The target is a lipid/polyisoprenoid-binding YceI-like domain-containing protein from Rugosibacter.

Target sequence: MGRFFIFILCMLLNTETWAAVYGPLVIERSSIRFVSKQMGVSVEGGFRRFTGQLNFDPVHPEAARARIDVELASVDAGSTEANDEVVGKDWFFVRQFPTARFDIRHVKALGNGQFEMQGALTIKNVTQDMVTKASFHQEAGLGIFAGGFTLKRLAFGIGEGAWGDPSTVADEVKVNFVLAAKPSIAKSNP

Starting minibinder sequence: MSDEDIDAFMKRVARFKNPTAQRPLKTLYEILKALKANGDLDPDVIKAVKRLASKILWRVIKEDKQ

Backbone model:
């Protein structure tokens, strides 16, 4: 008489809730603004139309990718007079160069929800490496990125000729963004 | 707006060739000084004044480029 003892090994399948990976922009909750100093007067402007896609996992930020495309004709540079000039040949020349593009290539966590992002900014067929810092937090199911950088407009050929004098319009432009993104990939437990 | 910004404004105005173009800029200078002296103004008022300044500046600069 042999007794067979059957050990039933209950493998507990751990079903994991993955952190959201943030992808498509919610444009209505997003803004791209800038400060232009015009003969010493700081004037806030912005862009009304842009598109973008992020791939950001807050648990693995180093693998992040982002691309933001800005419609340059949507500029508000502080007045109708400024807008009419800056879309023209001496400035953005939007007829030839309708889009600015920012590509994020590297992300480094700085701690406390802060990140350093390295990427490339292309305006008027000129590409410059850019470093920016941003905070990240979650709000109402969205990922919110807020940060800024300073660019030198003359390095991109923005405002040439008589406009090349920085005492008229400053060379440095401070850019501030708020980008709201939806989750694109979620894995939840039933 | 800093004192340095106001000084820079007037230095740039002095470089305008056309005296008629300088008149609206001198008026704007007095408005900017008043804005600085009244730092308690509603932020929306400050924004509106700065946008009006931008309108005047771009128009005058374009005219003086001739």
């Amino acid at each position: 008489m042999g007794r067979f003892f059957i050990f039933i090994l209950c493998m507990l399948l751990n079903t994991e809730t993955w952190a959201a990976v943030y992808g498509p922009l919610v444009i209505e909750r997003s803004s791209i603004r800038f400060v232009s100093k015009q003969m010493g007067v700081s004037v806030e402007g912005g862009f009304r139309r842009f598109t973008g896609q992020l791939n950001f996992d807050p648990v693995h930020p180093e693998a992040a990718r982002a691309r933001i495309d800005v419609e340059l004709a949507s500029v508000d540079a502080g007045s109708t007079e400024a807008n009419d000039e800056v879309v023209g040949k001496d400035w953005f020349f939007v007829r030839q160069f309708p889009t600015a593009r920012f590509d994020i290539r590297h992300v480094k966590a700085l701690g406390n929800g802060q990140f350093e992002m390295q990427g490339a900014l292309t305006i008027k067929n000129v590409t410059q490496d850019m470093v920016t810092k941003a905070s990240f937090h979650q709000e109402a199911g969205l990922g919110i990125f807020a940060g800024g950088f300073t660019l030198k407009r003359l390095a991109f050929g923005i405002g040439e000729g008589a406009w090349g004098d920085p005492s008229t319009v400053a060379d440095e432009v401070k850019v501030n963004f708020v980008l709201a993104a939806k989750p694109s990939i979620a894995k939840s437990n039933p | 707006m800093s004192d340095e910004d106001i000084d820079a404004f007037m230095k740039r105005v002095a470089r305008f060739k056309n005296p008629t173009a300088q008149r609206p800029l001198k008026t704007l200078y007095e408005i900017l000084k008043a804005l600085k002296a009244n730092g308690d103004l509603d932020p929306d008022v400050i924004k509106a004044v700065k946008r009006l300044a931008s309108k005047i500046l771009w128009r005058v600069i374009k005219e003086d480029k001739q």

All structures and binding effects described here are inferred by computation, not observed in experiments.

The first design makes R12L and R15Q in the binder's first helix and K50F in its third, and the modelled interaction gets much weaker. Originally, R12 hydrogen-bonds to target T168, R15 pairs with target D165, and K50 lies against target V41. The variant cannot be placed reliably, so its contacts are unknown. Losing both arginines' polar contacts is a plausible cause, though K50F may contribute.

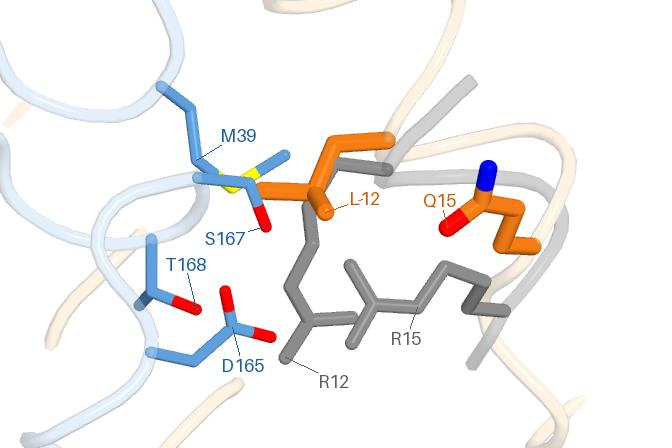
R12L and R15Q are laid onto the earlier pose near target M39, D165, S167 and T168, with old side chains gray, new ones orange and target residues blue. The close-ups each come from a single predicted structure, whose polar contacts are dashed; the description keeps to bonds found in a majority of the models.

With F9I in the first helix and L32Y in the second, the predicted effect is negative. I9 still meets target M39, but Y32 gives up the leucine's contact with target V41. Although binder Y29 gains contacts, the salt bridge from binder D5 to target K37 disappears, suggesting that these helices settle differently.

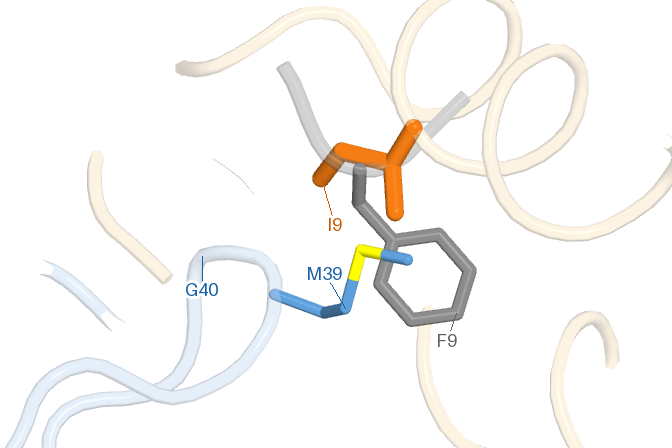
F9I is shown with target M39 and G40.

A53G and I61N, both in the third helix, give a design far inferior by the score. G53 loses the alanine's faint contact with target V41. N61 keeps target W163 and hydrogen-bonds to the A162 backbone, but leaves M39 and T168. Reduced nonpolar contact and glycine's tendency to destabilize helices could both matter.

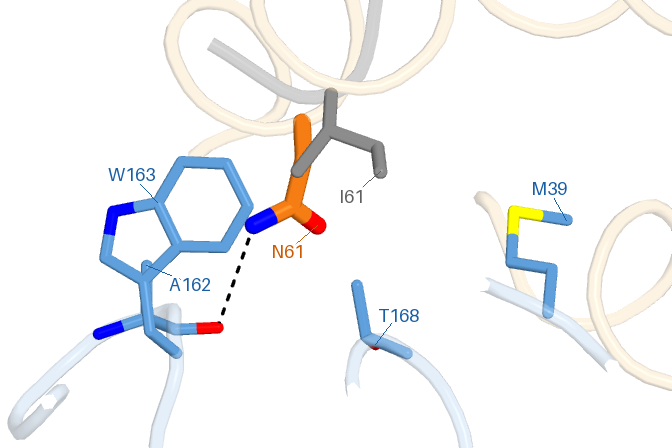
I61N is shown with target M39, A162, W163 and T168.

The next design combines F9V and R51H, and the modelled interaction weakens. V9 still touches target M39. R51, in the third helix, forms a salt bridge with target D76, whereas the shorter, mostly neutral histidine only grazes G78 and S79. It may lose the arginine's contribution without supplying a substitute.

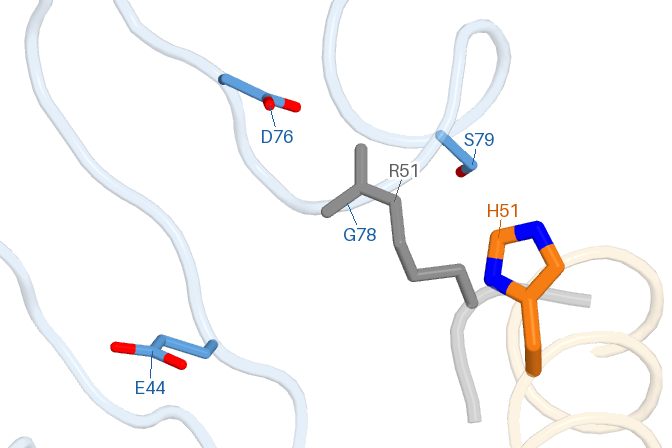
R51H is shown with target E44, D76, G78 and S79.

Making K47Q and R59K in the third helix has a negative predicted effect. Q47 removes a positive charge near target R33 but finds no lasting partner. K59 rests against target E81 without the arginine's salt bridge, and binder I61 loses target T168. Any relief of repulsion appears insufficient to offset the losses.

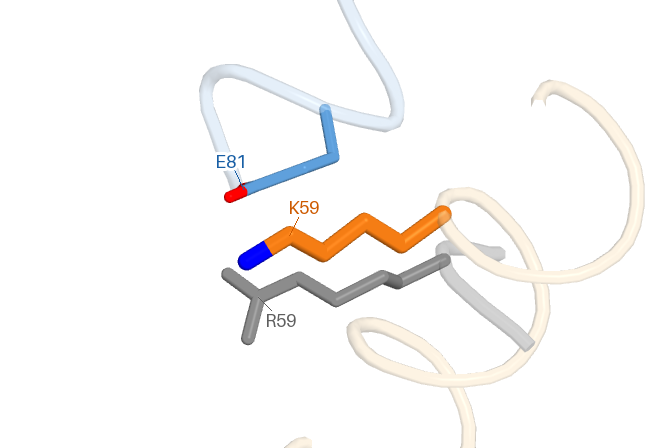
R59K is shown with target E81.

A design carrying D5E and L32V is inferior by the score. Glutamate keeps the charge of D5, near the binder's N-terminus, yet loses its contacts with target K37 and G40. The shorter V32 no longer reaches target V41. Similar chemistry does not guarantee similar contacts when side-chain length changes.

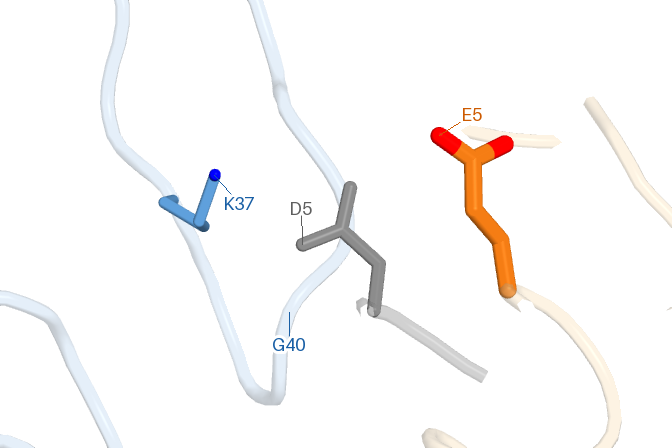
D5E is shown with target K37 and G40.

When the third helix takes W58Y and I61Y, the modelled interaction gets weaker. W58 occupies a largely nonpolar patch including target A82, V86, W91, W163 and V169, and hydrogen-bonds to Q38. Y58 stays there but loses Q38, V86 and V169. Y61 trades target M39 for A162, including a backbone hydrogen bond. The hydroxyl of Y58 may suit the patch poorly, but either replacement could be responsible.

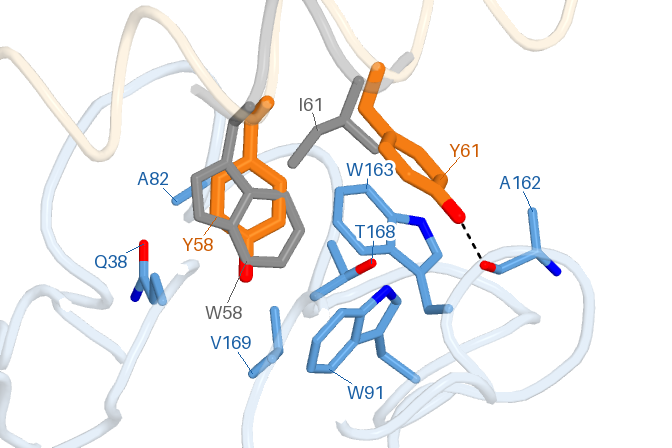
W58Y and I61Y are shown with target Q38, A82, W91, A162, W163, T168 and V169.

The predicted effect of R51K with I61L is strongly negative. In the parent sequence, R51 pairs with target D76 and I61 fits against target M39, W163 and T168. The variant has no dependable binding position, so contacts cannot explain why such conservative replacements fare so poorly.

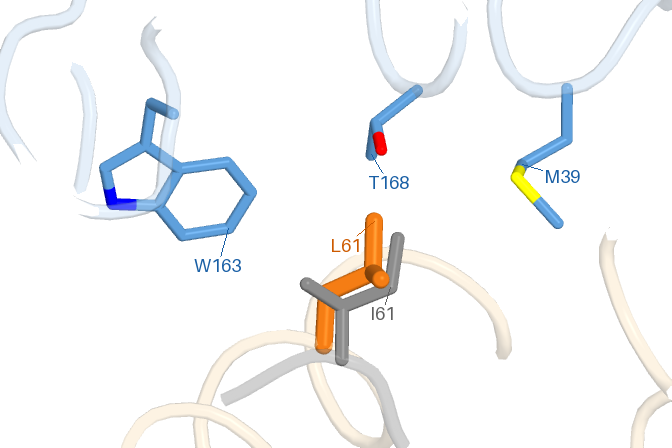
I61L is shown with target M39, W163 and T168.

K50Q, A53I and K55R change the third helix together, and the modelled interaction gets stronger. Q50 stays against target V41, which I53 now contacts more fully than alanine did. R55 retains the salt bridge to target E81 and also reaches S79. Fuller burial of V41 may help, and binder D5's bridge to target K37 proves dispensable here. All three replacements enter the parent sequence.

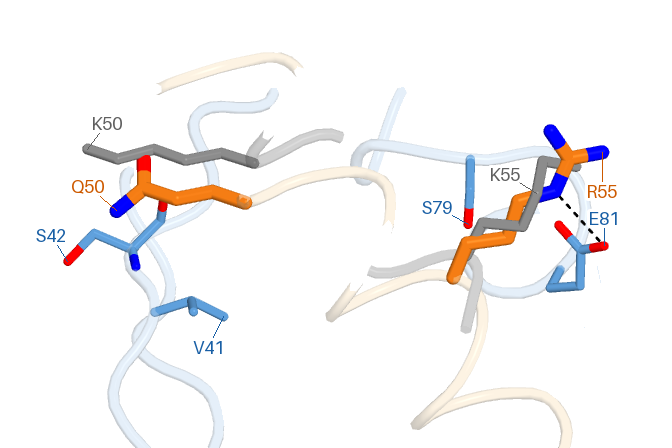
K55R and K50Q are shown with target V41, S42, S79 and E81.

R12Y with K36H is inferior to this parent by the score. Y12 keeps target M39 and hydrogen-bonds to T168 instead of S167. H36, in the second helix, loses a marginal contact with target G40. Binder F16 also leaves target M39, so the rigid ring at position 12 may disturb the packing around that methionine.

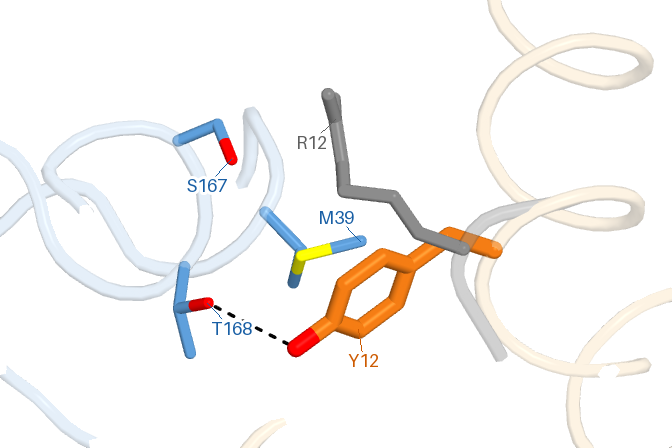
R12Y is shown with target M39, S167 and T168.

Combining Q50F, R55N and K65Y makes the modelled interaction far weaker. F50 still touches target V41. N55 swaps the salt bridge with target E81 for a backbone hydrogen bond, while Y65, near the binder's C-terminus, gives up salt bridges to target E85 and D90. Removing positive charges from this acidic surface is a likely cost.

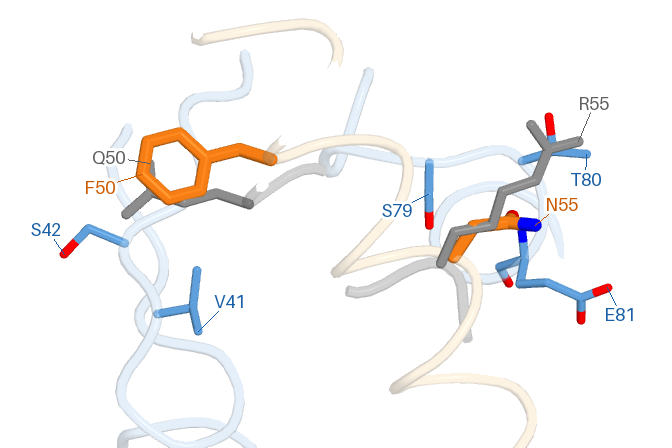
R55N and Q50F are shown with target V41, S42, S79, T80 and E81.

For I6F with R51Y, the predicted effect is positive. Position 6, in the first helix, makes no persistent target contact before or after. Y51 gives up the salt bridge to target D76, but keeps a hydrogen bond to the E44 backbone, lies across V43 and G78, and puts no positive charge near R33. This exchange may help, though F6 could act within the binder. Both are carried forward.

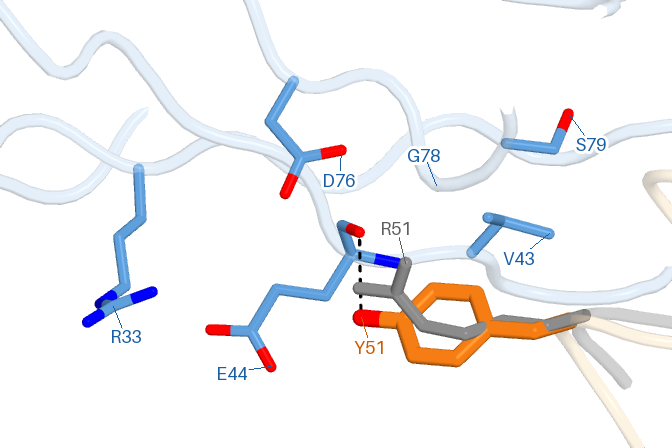
R51Y is shown with target R33, V43, E44, D76, G78 and S79.

F9W and K65L together weaken the modelled interaction. W9 adds a hydrogen bond to the target M39 backbone but loses V41. L65 touches target A162 and W163 but cannot form the lysine's salt bridges to E85 and D90. The new contacts apparently do not repay those losses.

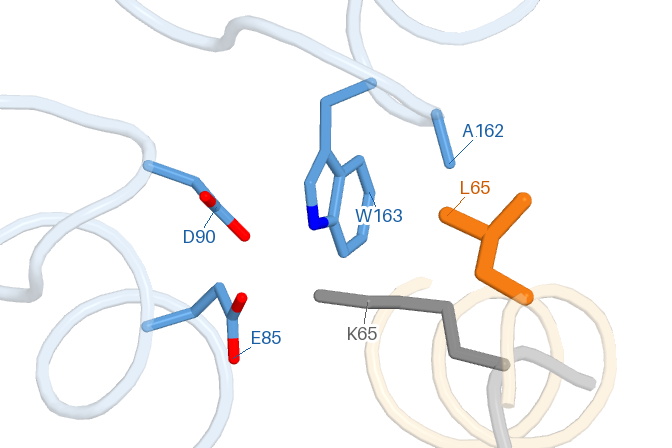
K65L is shown with target E85, D90, A162 and W163.

The design with F9V, R12N and L57M is far inferior by the score. V9 keeps target M39 but loses V41, and N12 hydrogen-bonds to the target S167 backbone in place of T168. M57, in the third helix, adds target T168 and V169 to the leucine's contacts with Q38 and M39. Binder Y29 also leaves target V41, so poorer coverage of that valine may outweigh the additions.

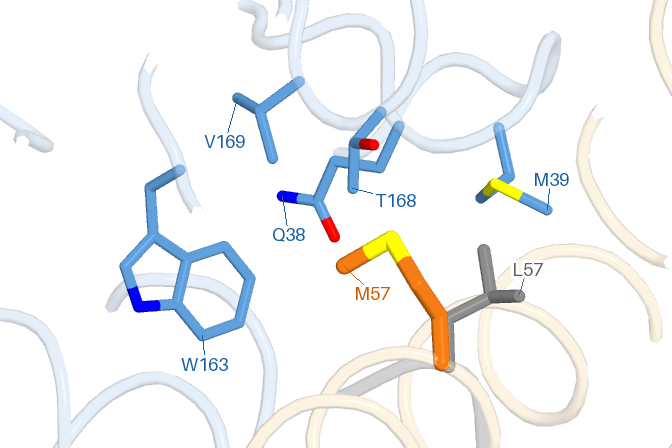
L57M is shown with target Q38, M39, W163, T168 and V169.

Y51R with K62R leaves the modelled interaction essentially unchanged, and the parent sequence stays. R51 regains the salt bridge to target D76, but loses V43 and again sits near R33. R62, in the third helix, only brushes the target's acidic surface, much as lysine does. Arginine and tyrosine may thus be comparable at position 51, which cautions against crediting the earlier gain to tyrosine alone.

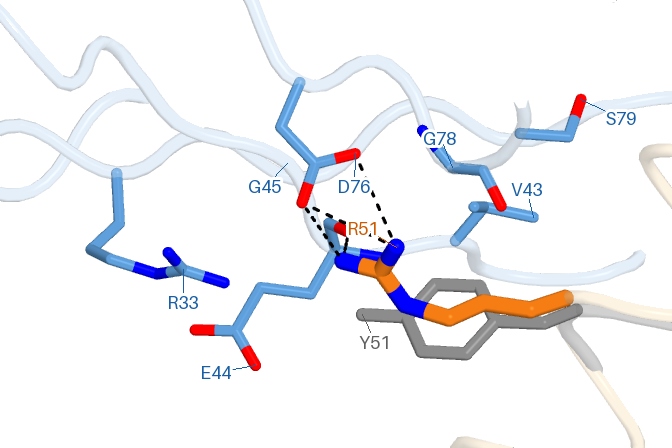
Y51R is shown with target R33, V43, E44, G45, D76, G78 and S79.

S54P and K65R have a strongly negative predicted effect. R65 preserves the salt bridges to target E85 and D90. P54 touches target Q38, V41 and V43 but loses the serine's hydrogen bond to Q38, and binder K47 and Q50 lose polar contacts nearby. Proline is the likelier culprit, since it interrupts backbone hydrogen bonding in the middle of the main binding helix.

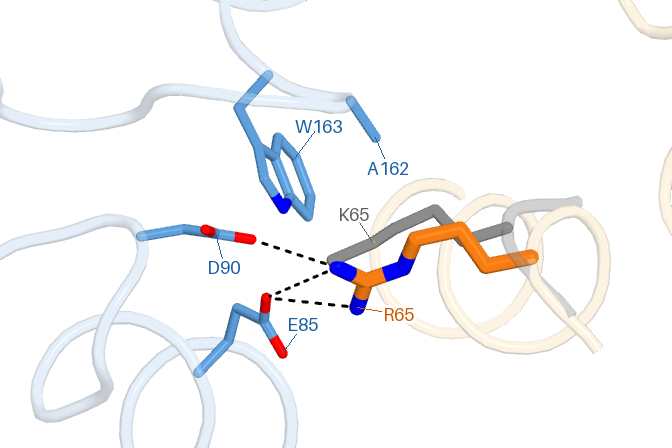
K65R is shown with target E85, D90, A162 and W163.

With W58F and R59L, the design is superior by the score. F58 loses target Q38 but retains E81, A82, E85, V86, W91 and W163. L59 rests against target E81, where this parent's arginine has no stable contact. Unlike the earlier tyrosine, F58 keeps V86 and brings no hydroxyl, which may suit the patch, although L59 could also account for the gain. Both replacements are kept.

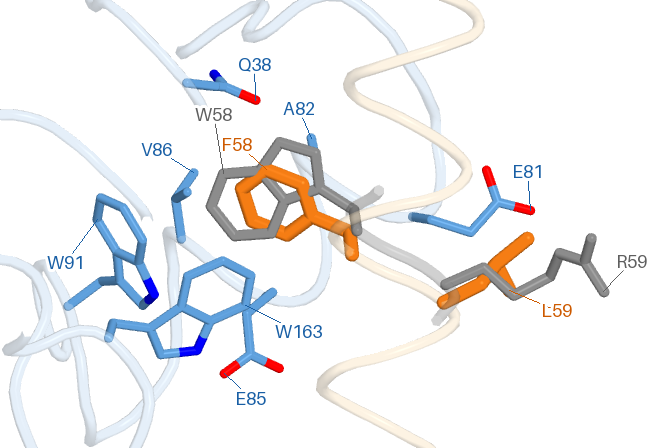
W58F and R59L are shown with target Q38, E81, A82, E85, V86, W91 and W163.

This design is the best overall, far superior to the start by the score and with a confidently predicted interface. It carries I6F, K50Q, R51Y, A53I, K55R, W58F and R59L.

Final sequence: MSDEDFDAFMKRVARFKNPTAQRPLKTLYEILKALKANGDLDPDVIKAVQYLISRILFLVIKEDKQ

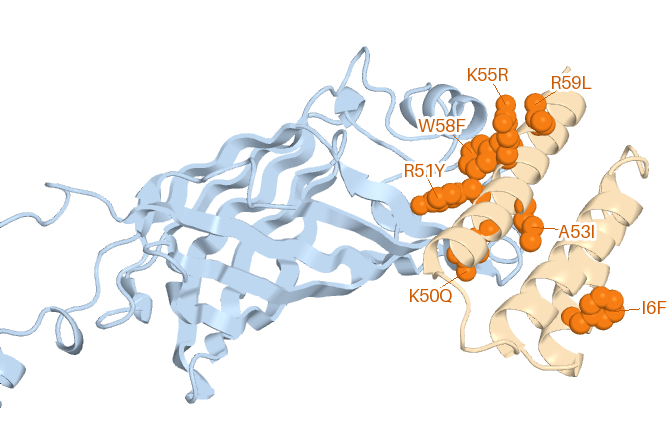
The whole final complex is shown with the target pale blue, the binder pale orange and side chains that differ from the start as orange spheres.

The predictions favor a binder whose third helix carries most of the interface. Position 58 suits a hydrophobic aromatic, phenylalanine or tryptophan, against target V86, W91 and W163, with L57 and I61 alongside. Target M39 and V41 want nonpolar cover, supplied by binder F9, F16, Y29, L32 and I53. Tyrosine or arginine serves at position 51, while binder S54 hydrogen-bonds to target Q38 and binder Q50 to the target S42 backbone.

Around this core, the models favor positive side chains facing target acids: R55 toward E81, K65 toward E85 and D90, and R15 toward D165, with binder R12 hydrogen-bonding to target T168. They argue against proline or glycine within the third helix, phenylalanine at position 50, and neutral residues at 55 and 65. Every design replacing binder F9, R12 or I61 also fares worse. Because replacements always come in groups, these preferences remain inferences rather than isolated effects.